The target is a bacterial acylphosphatase, a small enzyme that hydrolyses acyl phosphates, and the binder is a nanobody. Structures and binding outcomes in this account were all computed; nothing here was measured at the bench.

The target chain reads: MRTYQADVDGRVQGVCFRAWTREVARMLGVRGYVRNRADGRVRVVAQGDEQALERLARELRRGAPLARVSEVREEYIESEEVFKNFEVRY

The starting nanobody reads: QVQLQESGGGLVQAGGSLRLSCTASGRTSSIEGVGWFRQAPGKEREFVATVDYTFDLTDYADSVKGRFTISRDNAKNTVYLQMNSLKPEDTAVYYCAAAVRTADEDGPYYEYWGQGTQVTVSS

Here is the predicted structure of the unmutated complex.
């Protein structure tokens, strides 16, 4: 299964970015998770139809209200994990 | 101009609780979010918790999640940090900071800081 993966850089931790991403993903019907990385980036892993994933990618570049996104590095990966919801991972 | 004043710090035994308050005055309508940060001696200031004013979403450092709760009372221009199950590692000066939208930037930015309140957790 092809899975969307992004690493979001900028002022993205401690600004409600993970919670905001969950709300956007749920609104788009996208499944997966979002978590903080130790290097200050936010990792997003998502599964959904192509149009929903494209919209998610645009929203990630815009960012949560308190966030300042400088870069989104994204790719499609192969994954055996299938997600049933979208959640914040800690 | 926004002014912030923290209160509620003090000495508490491990396992205890404290509630910090951050009261804003001045041009408070420009505030887009409030965050709590802390700094222990010899360490860098670290993020603790934040609330955004647009969606009322919250965010927490992993080290405090489940123990600390941020909340706001708009009528009093006050944001609270309820700190439960306190540990000696939580000992620090706690600062609140207000994120405001600036004319020269695309998003909110923590520009205003309080002077800090000491929290000391004894074992």
């Amino acid at each position: 299964m092809r899975t969307y993966q992004a690493d979001v850089d900028g002022r993205v931790q401690g600004v409600c970015f993970r919670a905001w991403t969950r709300e956007v993903a749920r609104m788009l019907g996208v499944r997966g998770y979002v978590r903080n990385r130790a290097d200050g980036r936010v990792r997003v892993v998502a599964q959904g139809d192509e149009q929903a994933l494209e919209r998610l990618a645009r929203e990630l570049r815009r960012g949560a209200p308190l966030a300042r996104v400088s870069e989104v590095r994204e790719e499609y990966i192969e994954s055996e994990e299938v997600f049933k919801n979208f959640e914040v991972r800690y | 101009q926004v002014q912030l004043q923290e209160s509620g710090g003090g000495l508490v035994q491990a396992g205890g609780s404290l509630r910090l308050s951050c009261t804003a005055s001045g041009r408070t309508s420009s505030i887009e979010g409030v965050g709590w940060f802390r700094q222990a001696p010899g360490k860098e200031r670290e993020f603790v918790a934040t609330v955004d004013y647009t969606f009322d979403l919250t965010d927490y450092a992993d080290s405090v999640k489940g123990r600390f709760t941020i909340s706001r009372d708009n009528a009093k221009n006050t944001v609270y940090l309820q700190m439960n199950s306190l540990k000696p590692e939580d000992t620090a000066v706690y600062y609140c900071a207000a994120a405001v939208r600036t004319a020269d930037e695309d998003g909110p930015y923590y520009e205003y800081w309080g002077q800090g309140t000491q929290v000391t957790v004894s074992s």

Residues are numbered sequentially along each chain, not by an antibody scheme. The starting design sat mainly on its CDR2, with help from the neighbouring framework. The target surface it covered combines a loop (Gln13 to Cys16), the start of a helix (Phe17 to Trp20, with Glu23 further along), a second loop (Pro65 to Ala67) and two strand arginines, Arg11 and Arg68. Binder Asp59 was the most connected residue: its side chain hydrogen-bonded to the backbone of target Gly14, Val15 and Cys16 and formed a salt bridge with target Arg18. Binder Asp62 made a second salt bridge to that arginine, and Tyr60 reached it with a backbone hydrogen bond. Around this polar centre, binder Leu57 packed against Cys16, Ala19 and Trp20, Phe55 against Trp20 and Pro65, Thr54 against Pro65, Asp52 against Leu66 and Thr50 against Val15. Framework residues Phe47 and Lys65 touched Gly14 and Tyr90. CDR3 contributed only glancing contacts. This was the first baseline.

Trial 1 combined valine 51 to tryptophan, aspartate 59 to tyrosine and alanine 99 to leucine. Predicted affinity was far lower, and the baseline stayed. Val51 and Ala99 had made only marginal contacts, whereas Asp59 held the polar centre. The triple mutant gave no trustworthy placement on the target. Loss of the negative charge facing Arg18 is a likely contributor, but the two added bulky side chains cannot be separated from it.

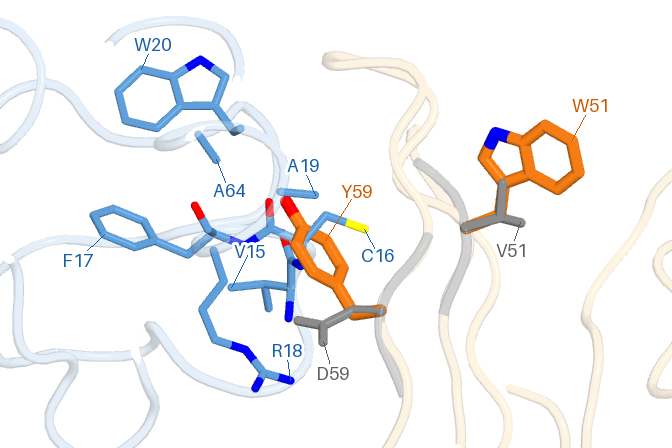
Close-up of aspartate 59 to tyrosine and valine 51 to tryptophan, laid onto the earlier design's pose, with the old side chains gray, the new ones orange and target residues including Cys16, Arg18 and Trp20 blue. Here and below, any dashes link polar atoms that lie close in one sampled model; a bond that most other predictions lack is treated as absent in the text.

Trial 2 changed glycine 107 to alanine, in CDR3. This mutation was predicted to improve binding, and the new design became the baseline. Gly107 had only brushed target Arg11; Ala107 packed against Arg68. The extra methyl group probably adds a little contact surface where glycine had no side chain to offer.

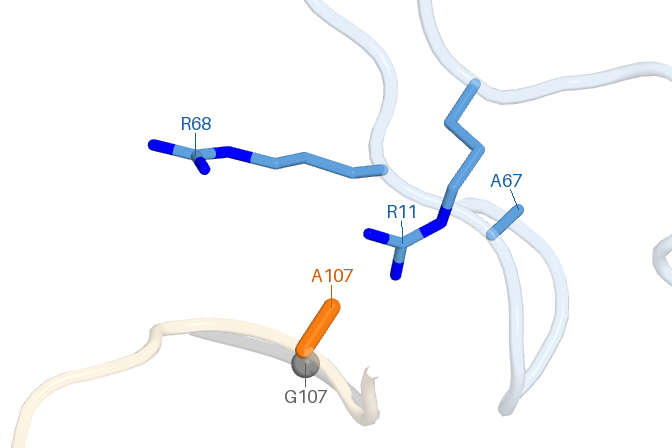
Close-up of glycine 107 to alanine, with target residues Arg11, Ala67 and Arg68.

Trial 3 changed tyrosine 110 to histidine, also in CDR3. It was predicted to impair binding severely, so the baseline kept its tyrosine. Tyr110 had touched Gly14 and Leu66 only lightly, yet with histidine the nanobody was placed differently and residue 110 had no lasting contact with the target. Histidine is smaller and more polar than tyrosine, which may matter here, though such light contacts do not account for so large a drop.

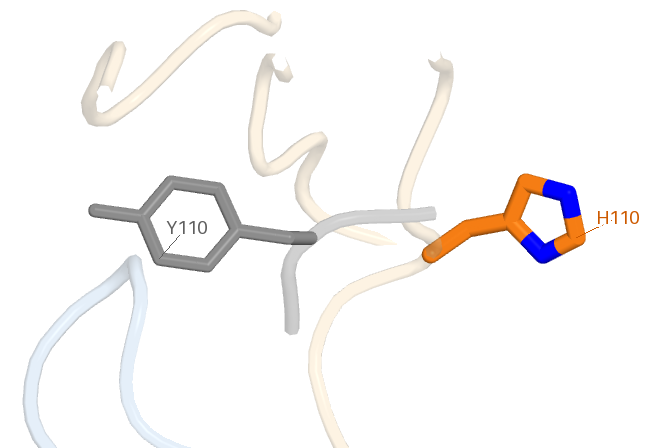
Close-up of tyrosine 110 to histidine, with the old binder laid onto the new pose and no target residue close enough to be drawn.

Trial 4 brought together tyrosine 53 to phenylalanine, arginine 101 to alanine and tyrosine 110 to proline. Predicted affinity was far lower, and the baseline was retained. Tyr53 and Arg101 had no steady contact with the target, and Tyr110 had its light touch on Gly14 and Leu66. No dependable pose emerged. Proline lacks the aromatic ring of tyrosine, which may have contributed, but the three mutations were not tested apart here.

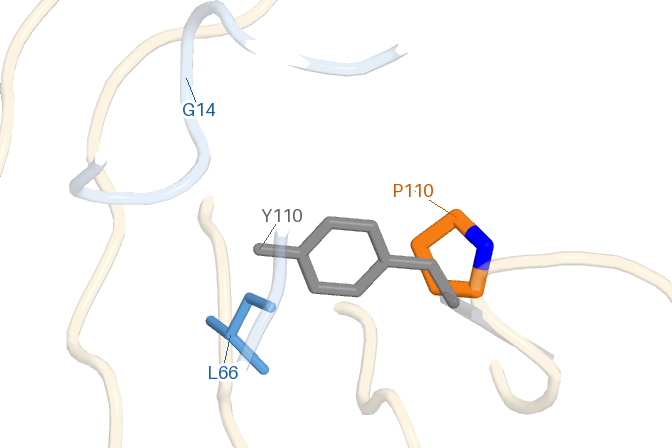
Close-up of tyrosine 110 to proline, laid onto the earlier design's pose, with target residues Gly14 and Leu66.

Trial 5 joined glycine 33 to serine in CDR1 with phenylalanine 55 to tyrosine and aspartate 59 to asparagine in CDR2. The combination was predicted to impair binding badly; the baseline did not move. Gly33 had grazed Leu66, Phe55 had packed on Trp20 and Pro65, and Asp59 had bridged to Arg18. The placement of the mutant was unreliable. Asparagine is close to aspartate in size but uncharged, so it cannot form that salt bridge, a plausible part of the loss.

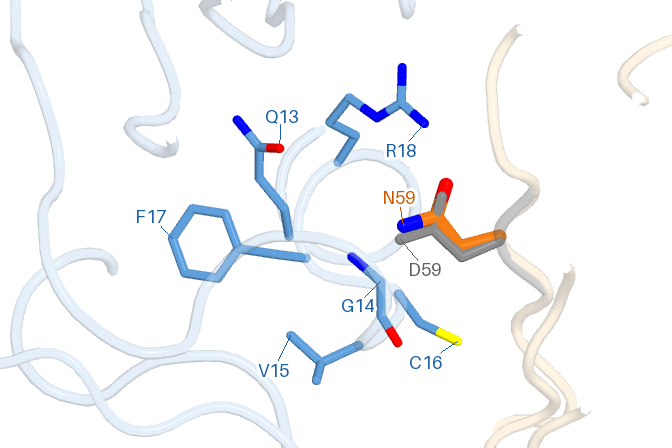
Close-up of aspartate 59 to asparagine, laid onto the earlier design's pose, with target residues including Gly14, Val15, Cys16 and Arg18.

Trial 6 changed leucine 57 to lysine. Predicted affinity was lower, and leucine remained in the baseline. Leu57 had packed on the helix residues Ala19 and Trp20; in the mutant the binder shifted and Lys57 held no steady contact. A charged side chain is probably a poor replacement for a greasy one against this largely nonpolar patch.

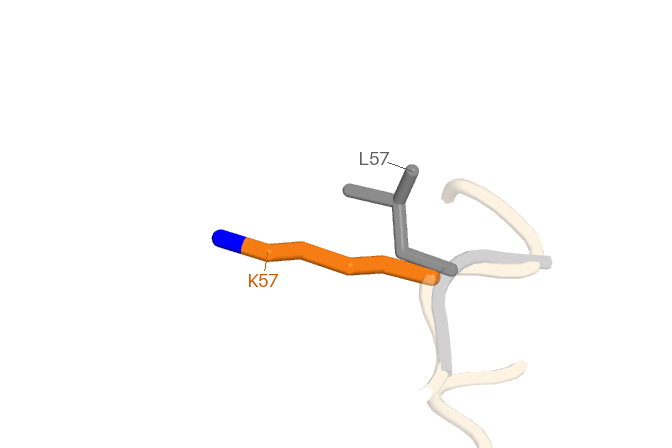
Close-up of leucine 57 to lysine, with the old binder laid onto the new pose and no target residue close enough to be drawn.

Trial 7 changed glycine 33 to tyrosine. The result was a far lower predicted affinity, and the baseline stood. Gly33 had only skimmed Leu66, and the tyrosine version had no credible pose. A large ring introduced where there had been no side chain may simply be too bulky for the space.

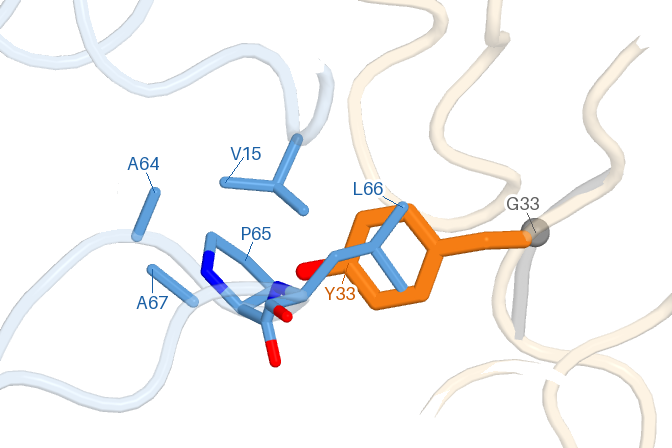
Close-up of glycine 33 to tyrosine, laid onto the earlier design's pose, with target residues including Val15, Pro65 and Leu66.

Trial 8 changed threonine 50 to isoleucine. It was predicted to impair binding, and the baseline was unchanged. Ile50 kept the contact with Val15 and gained one with Leu66, but Asp59 lost its hydrogen bond to the Gly14 backbone. The bulkier, nonpolar side chain may have disturbed the polar centre nearby, offsetting the added packing.

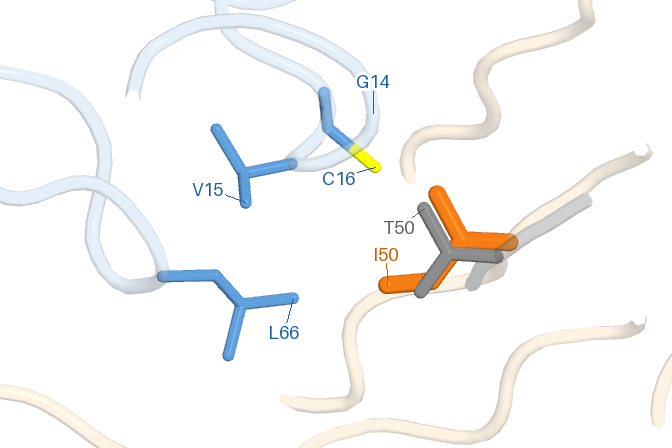
Close-up of threonine 50 to isoleucine, with target residues Gly14, Val15, Cys16 and Leu66.

Trial 9 changed arginine 101 to serine, in CDR3. Predicted affinity fell, and arginine was kept. Neither side chain had a steady contact with the target, so the contacts leave this result unexplained.

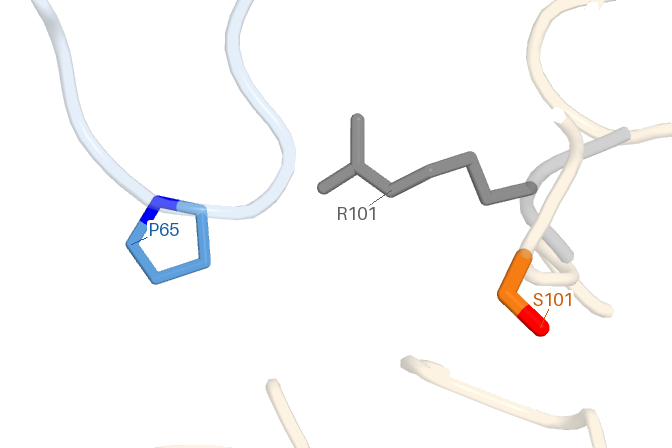
Close-up of arginine 101 to serine, with target residue Pro65.

Trial 10 combined threonine 50 to glycine, threonine 58 to proline and aspartate 104 to asparagine. Together they were predicted to improve binding, and all three entered the baseline. Gly50 gave up the packing on Val15 and merely grazed Cys16, Pro58 kept the slight contacts of Thr58 with Cys16 and Ala19, and residue 104 stayed clear of the target. Meanwhile the unchanged Asp52 began to pack on Cys16. That may have helped, but the contacts do not show which mutation deserves credit.

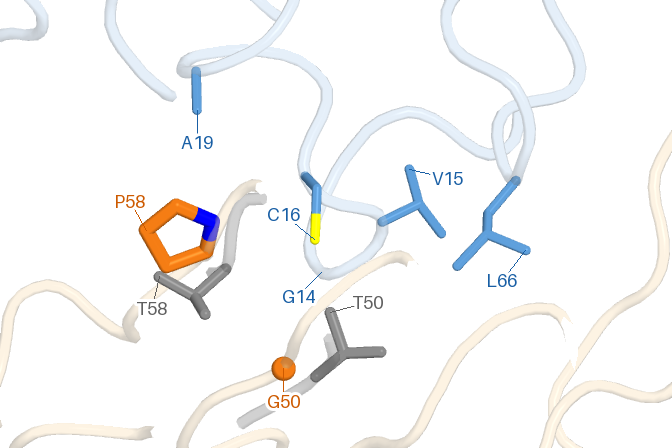
Close-up of threonine 50 to glycine and threonine 58 to proline, with target residues Gly14, Val15, Cys16, Ala19 and Leu66.

Trial 11 combined leucine 57 to tyrosine, aspartate 59 to threonine and proline 108 to histidine. Predicted affinity was far lower, and the baseline held. Here Leu57 had packed on Ala19, Trp20 and Glu23, Asp59 had kept its full set of polar contacts, and Pro108 had made a backbone hydrogen bond to Arg11. The mutant could not be placed with confidence. Threonine is polar but uncharged, so the missing partner for Arg18 is again a likely factor, though not an isolated one.

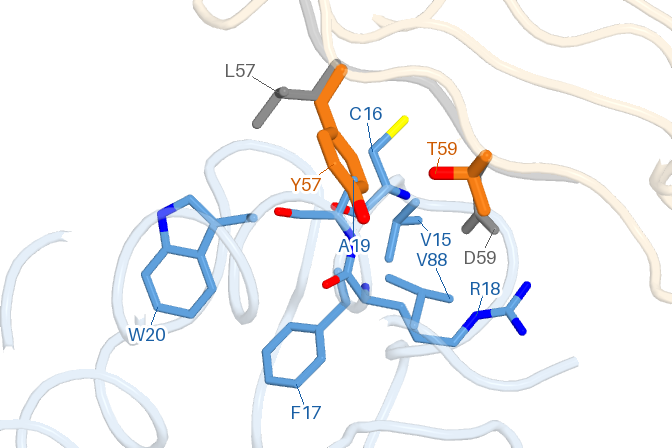
Close-up of aspartate 59 to threonine and leucine 57 to tyrosine, laid onto the earlier design's pose, with target residues including Cys16, Arg18, Ala19 and Trp20.

Trial 12 changed aspartate 59 to leucine on its own. This was predicted to impair binding severely, leaving the baseline as it was. The nanobody moved to another part of the target, where Leu59 packed on Arg37, Ala38 and Asp39. A nonpolar side chain can replace neither the salt bridge to Arg18 nor the hydrogen bonds to the loop, which probably explains why the original site was abandoned.

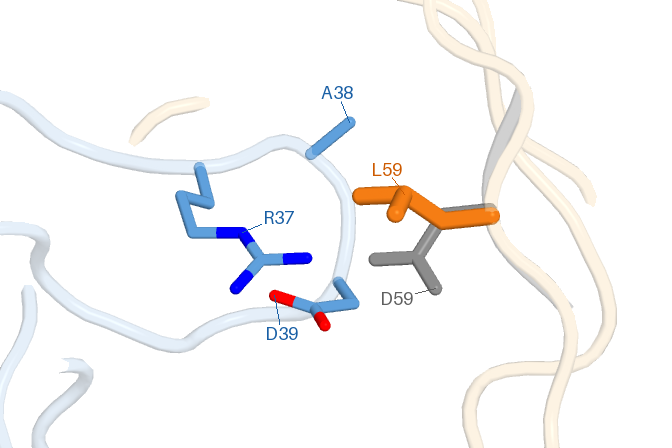
Close-up of aspartate 59 to leucine, with the old binder laid onto the new pose and target residues Arg37, Ala38 and Asp39.

Trial 13 changed phenylalanine 55 to tyrosine. Predicted affinity was essentially unchanged, and phenylalanine stayed in the baseline. Tyr55 packed on Trp20 and Pro65 just as Phe55 had, while Tyr109 in CDR3 lost its packing on Val15. Both side chains are aromatic, which likely explains why one could stand in for the other.

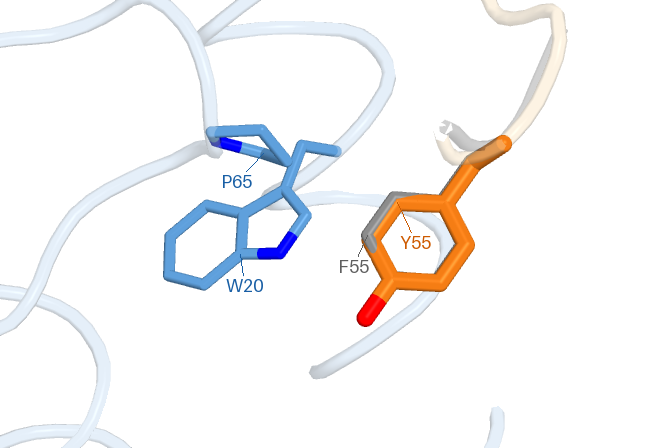
Close-up of phenylalanine 55 to tyrosine, with target residues Trp20 and Pro65.

Trial 14 changed alanine 107 to aspartate. It made little difference to predicted affinity, so alanine was retained. Ala107 had made a backbone hydrogen bond to Arg11; Asp107 instead formed salt bridges with Arg11 and Arg68 and packed on the latter. Ala99 gained contact with Leu66 as Asp52 lost it. The new charge pairing suits two arginines, but its benefit may have been offset by the contacts given up.

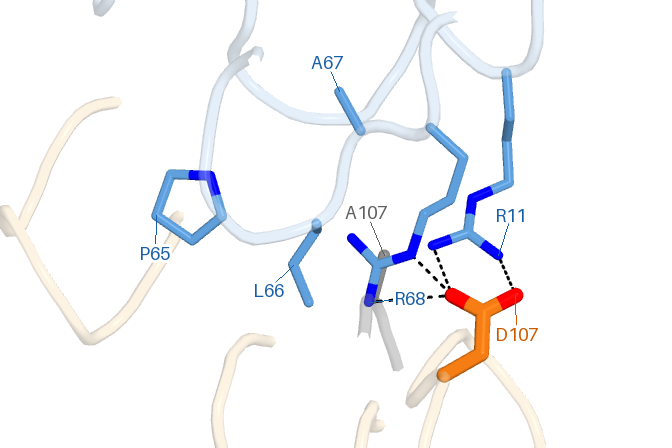
Close-up of alanine 107 to aspartate, with target residues including Arg11, Leu66 and Arg68.

Trial 15 tested aspartate 59 to asparagine alone. Predicted affinity was far lower, and the baseline kept aspartate. The side chain that had reached Gly14, Val15, Cys16 and Arg18 was replaced by one of similar size, yet no convincing pose remained. This points to the negative charge itself, not just polarity or size, as what the site requires.

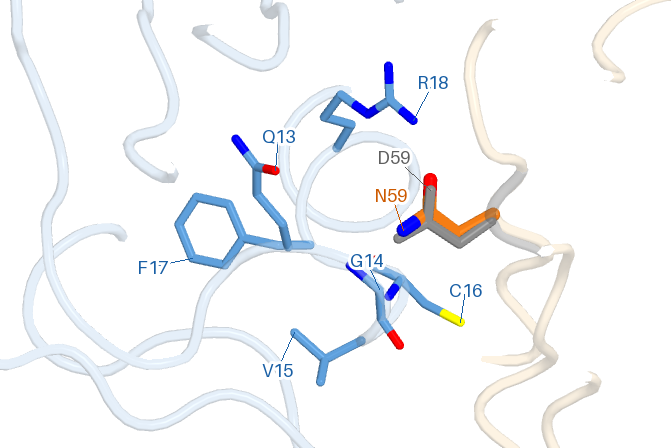
Close-up of aspartate 59 to asparagine, laid onto the earlier design's pose, with target residues including Gly14, Val15, Cys16 and Arg18.

Trial 16 combined glutamate 32 to methionine, phenylalanine 55 to glycine and aspartate 59 to histidine. The set was predicted to impair binding severely, and the baseline was untouched. Glu32 had only brushed Leu66, but Phe55 had covered Trp20 and Pro65, and Asp59 had anchored the loop and Arg18. The mutant's pose could not be trusted. Removing an aromatic side chain and an acidic one together plausibly cost both packing and charge pairing, in proportions this trial cannot reveal.

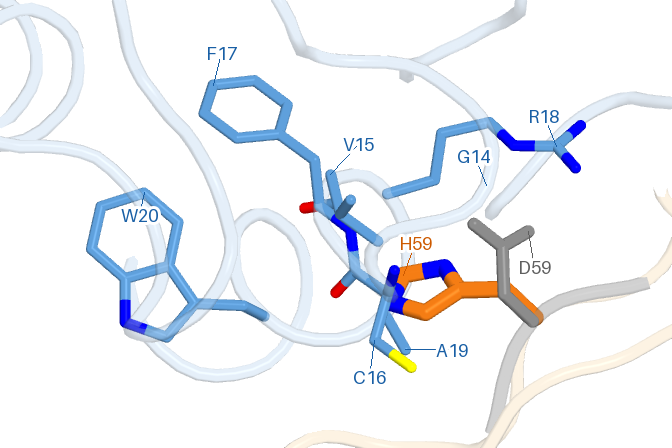
Close-up of aspartate 59 to histidine, laid onto the earlier design's pose, with target residues including Gly14, Cys16, Arg18 and Trp20.

Trial 17 combined aspartate 52 to leucine, leucine 57 to alanine and proline 108 to tryptophan. Predicted affinity was far lower, and the baseline was not replaced. Leu52 still packed on Cys16 and Leu66, and Trp108 gained Pro65 and Leu66 but lost the backbone hydrogen bond to Arg11. Ala57 barely reached Ala19 and Glu23, and Asp59 lost its bond to the Gly14 backbone. The smaller side chain at 57 probably left the helix poorly covered, although the three effects cannot be divided.

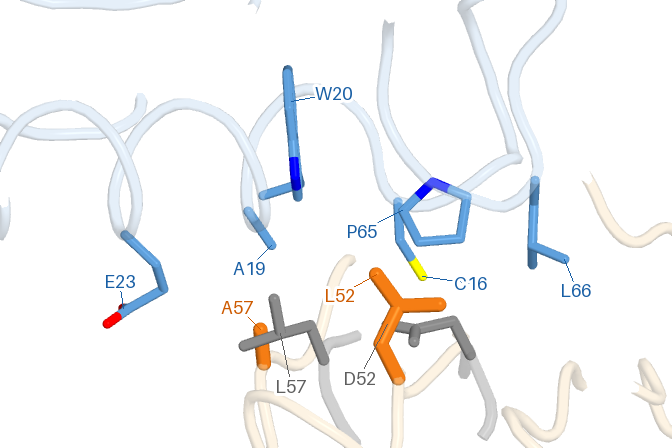
Close-up of aspartate 52 to leucine and leucine 57 to alanine, with target residues including Cys16, Trp20, Glu23 and Leu66.

The overall best design was therefore the one from trial 10, carrying alanine 107 from trial 2 together with glycine 50, proline 58 and asparagine 104. Its predicted affinity was far higher than that of the starting design, and its modelled interface was confident.

The final nanobody reads: QVQLQESGGGLVQAGGSLRLSCTASGRTSSIEGVGWFRQAPGKEREFVAGVDYTFDLPDYADSVKGRFTISRDNAKNTVYLQMNSLKPEDTAVYYCAAAVRTANEDAPYYEYWGQGTQVTVSS

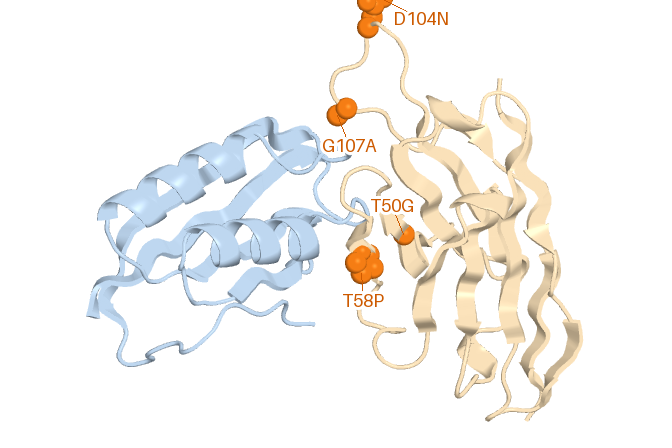
The whole final complex, with the target pale blue, the binder pale orange and the side chains that differ from the start shown as orange spheres.

What the predictions favor for this target is, first, an acidic residue at binder position 59, facing Arg18 and the Gly14 to Cys16 backbone. Asparagine and leucine each failed there alone, and tyrosine, threonine and histidine appeared only in combinations that also fared far worse. Asp62 adds a second negative charge near Arg18, but it was never varied.

Next comes nonpolar cover for the helix. Position 57 favors leucine against Ala19 and Trp20: lysine alone was worse, while tyrosine and alanine were tried only in poor combinations. Position 55 favors an aromatic side chain against Trp20 and Pro65, with phenylalanine and tyrosine nearly equivalent; the glycine trial agrees but does not isolate the effect.

In CDR3, position 107 gained from alanine over glycine and tolerated aspartate near Arg11 and Arg68. Tyrosine is favored at 110, and arginine at 101 was better than serine for reasons the contacts do not show. Position 33 is best kept small, since tyrosine was strongly unfavorable. At position 50, isoleucine was unfavorable, while glycine was accepted within a helpful trio. The main things to avoid are losing the charge at 59, putting a charge at 57, and adding bulk that gains packing but disturbs the polar contacts around Gly14.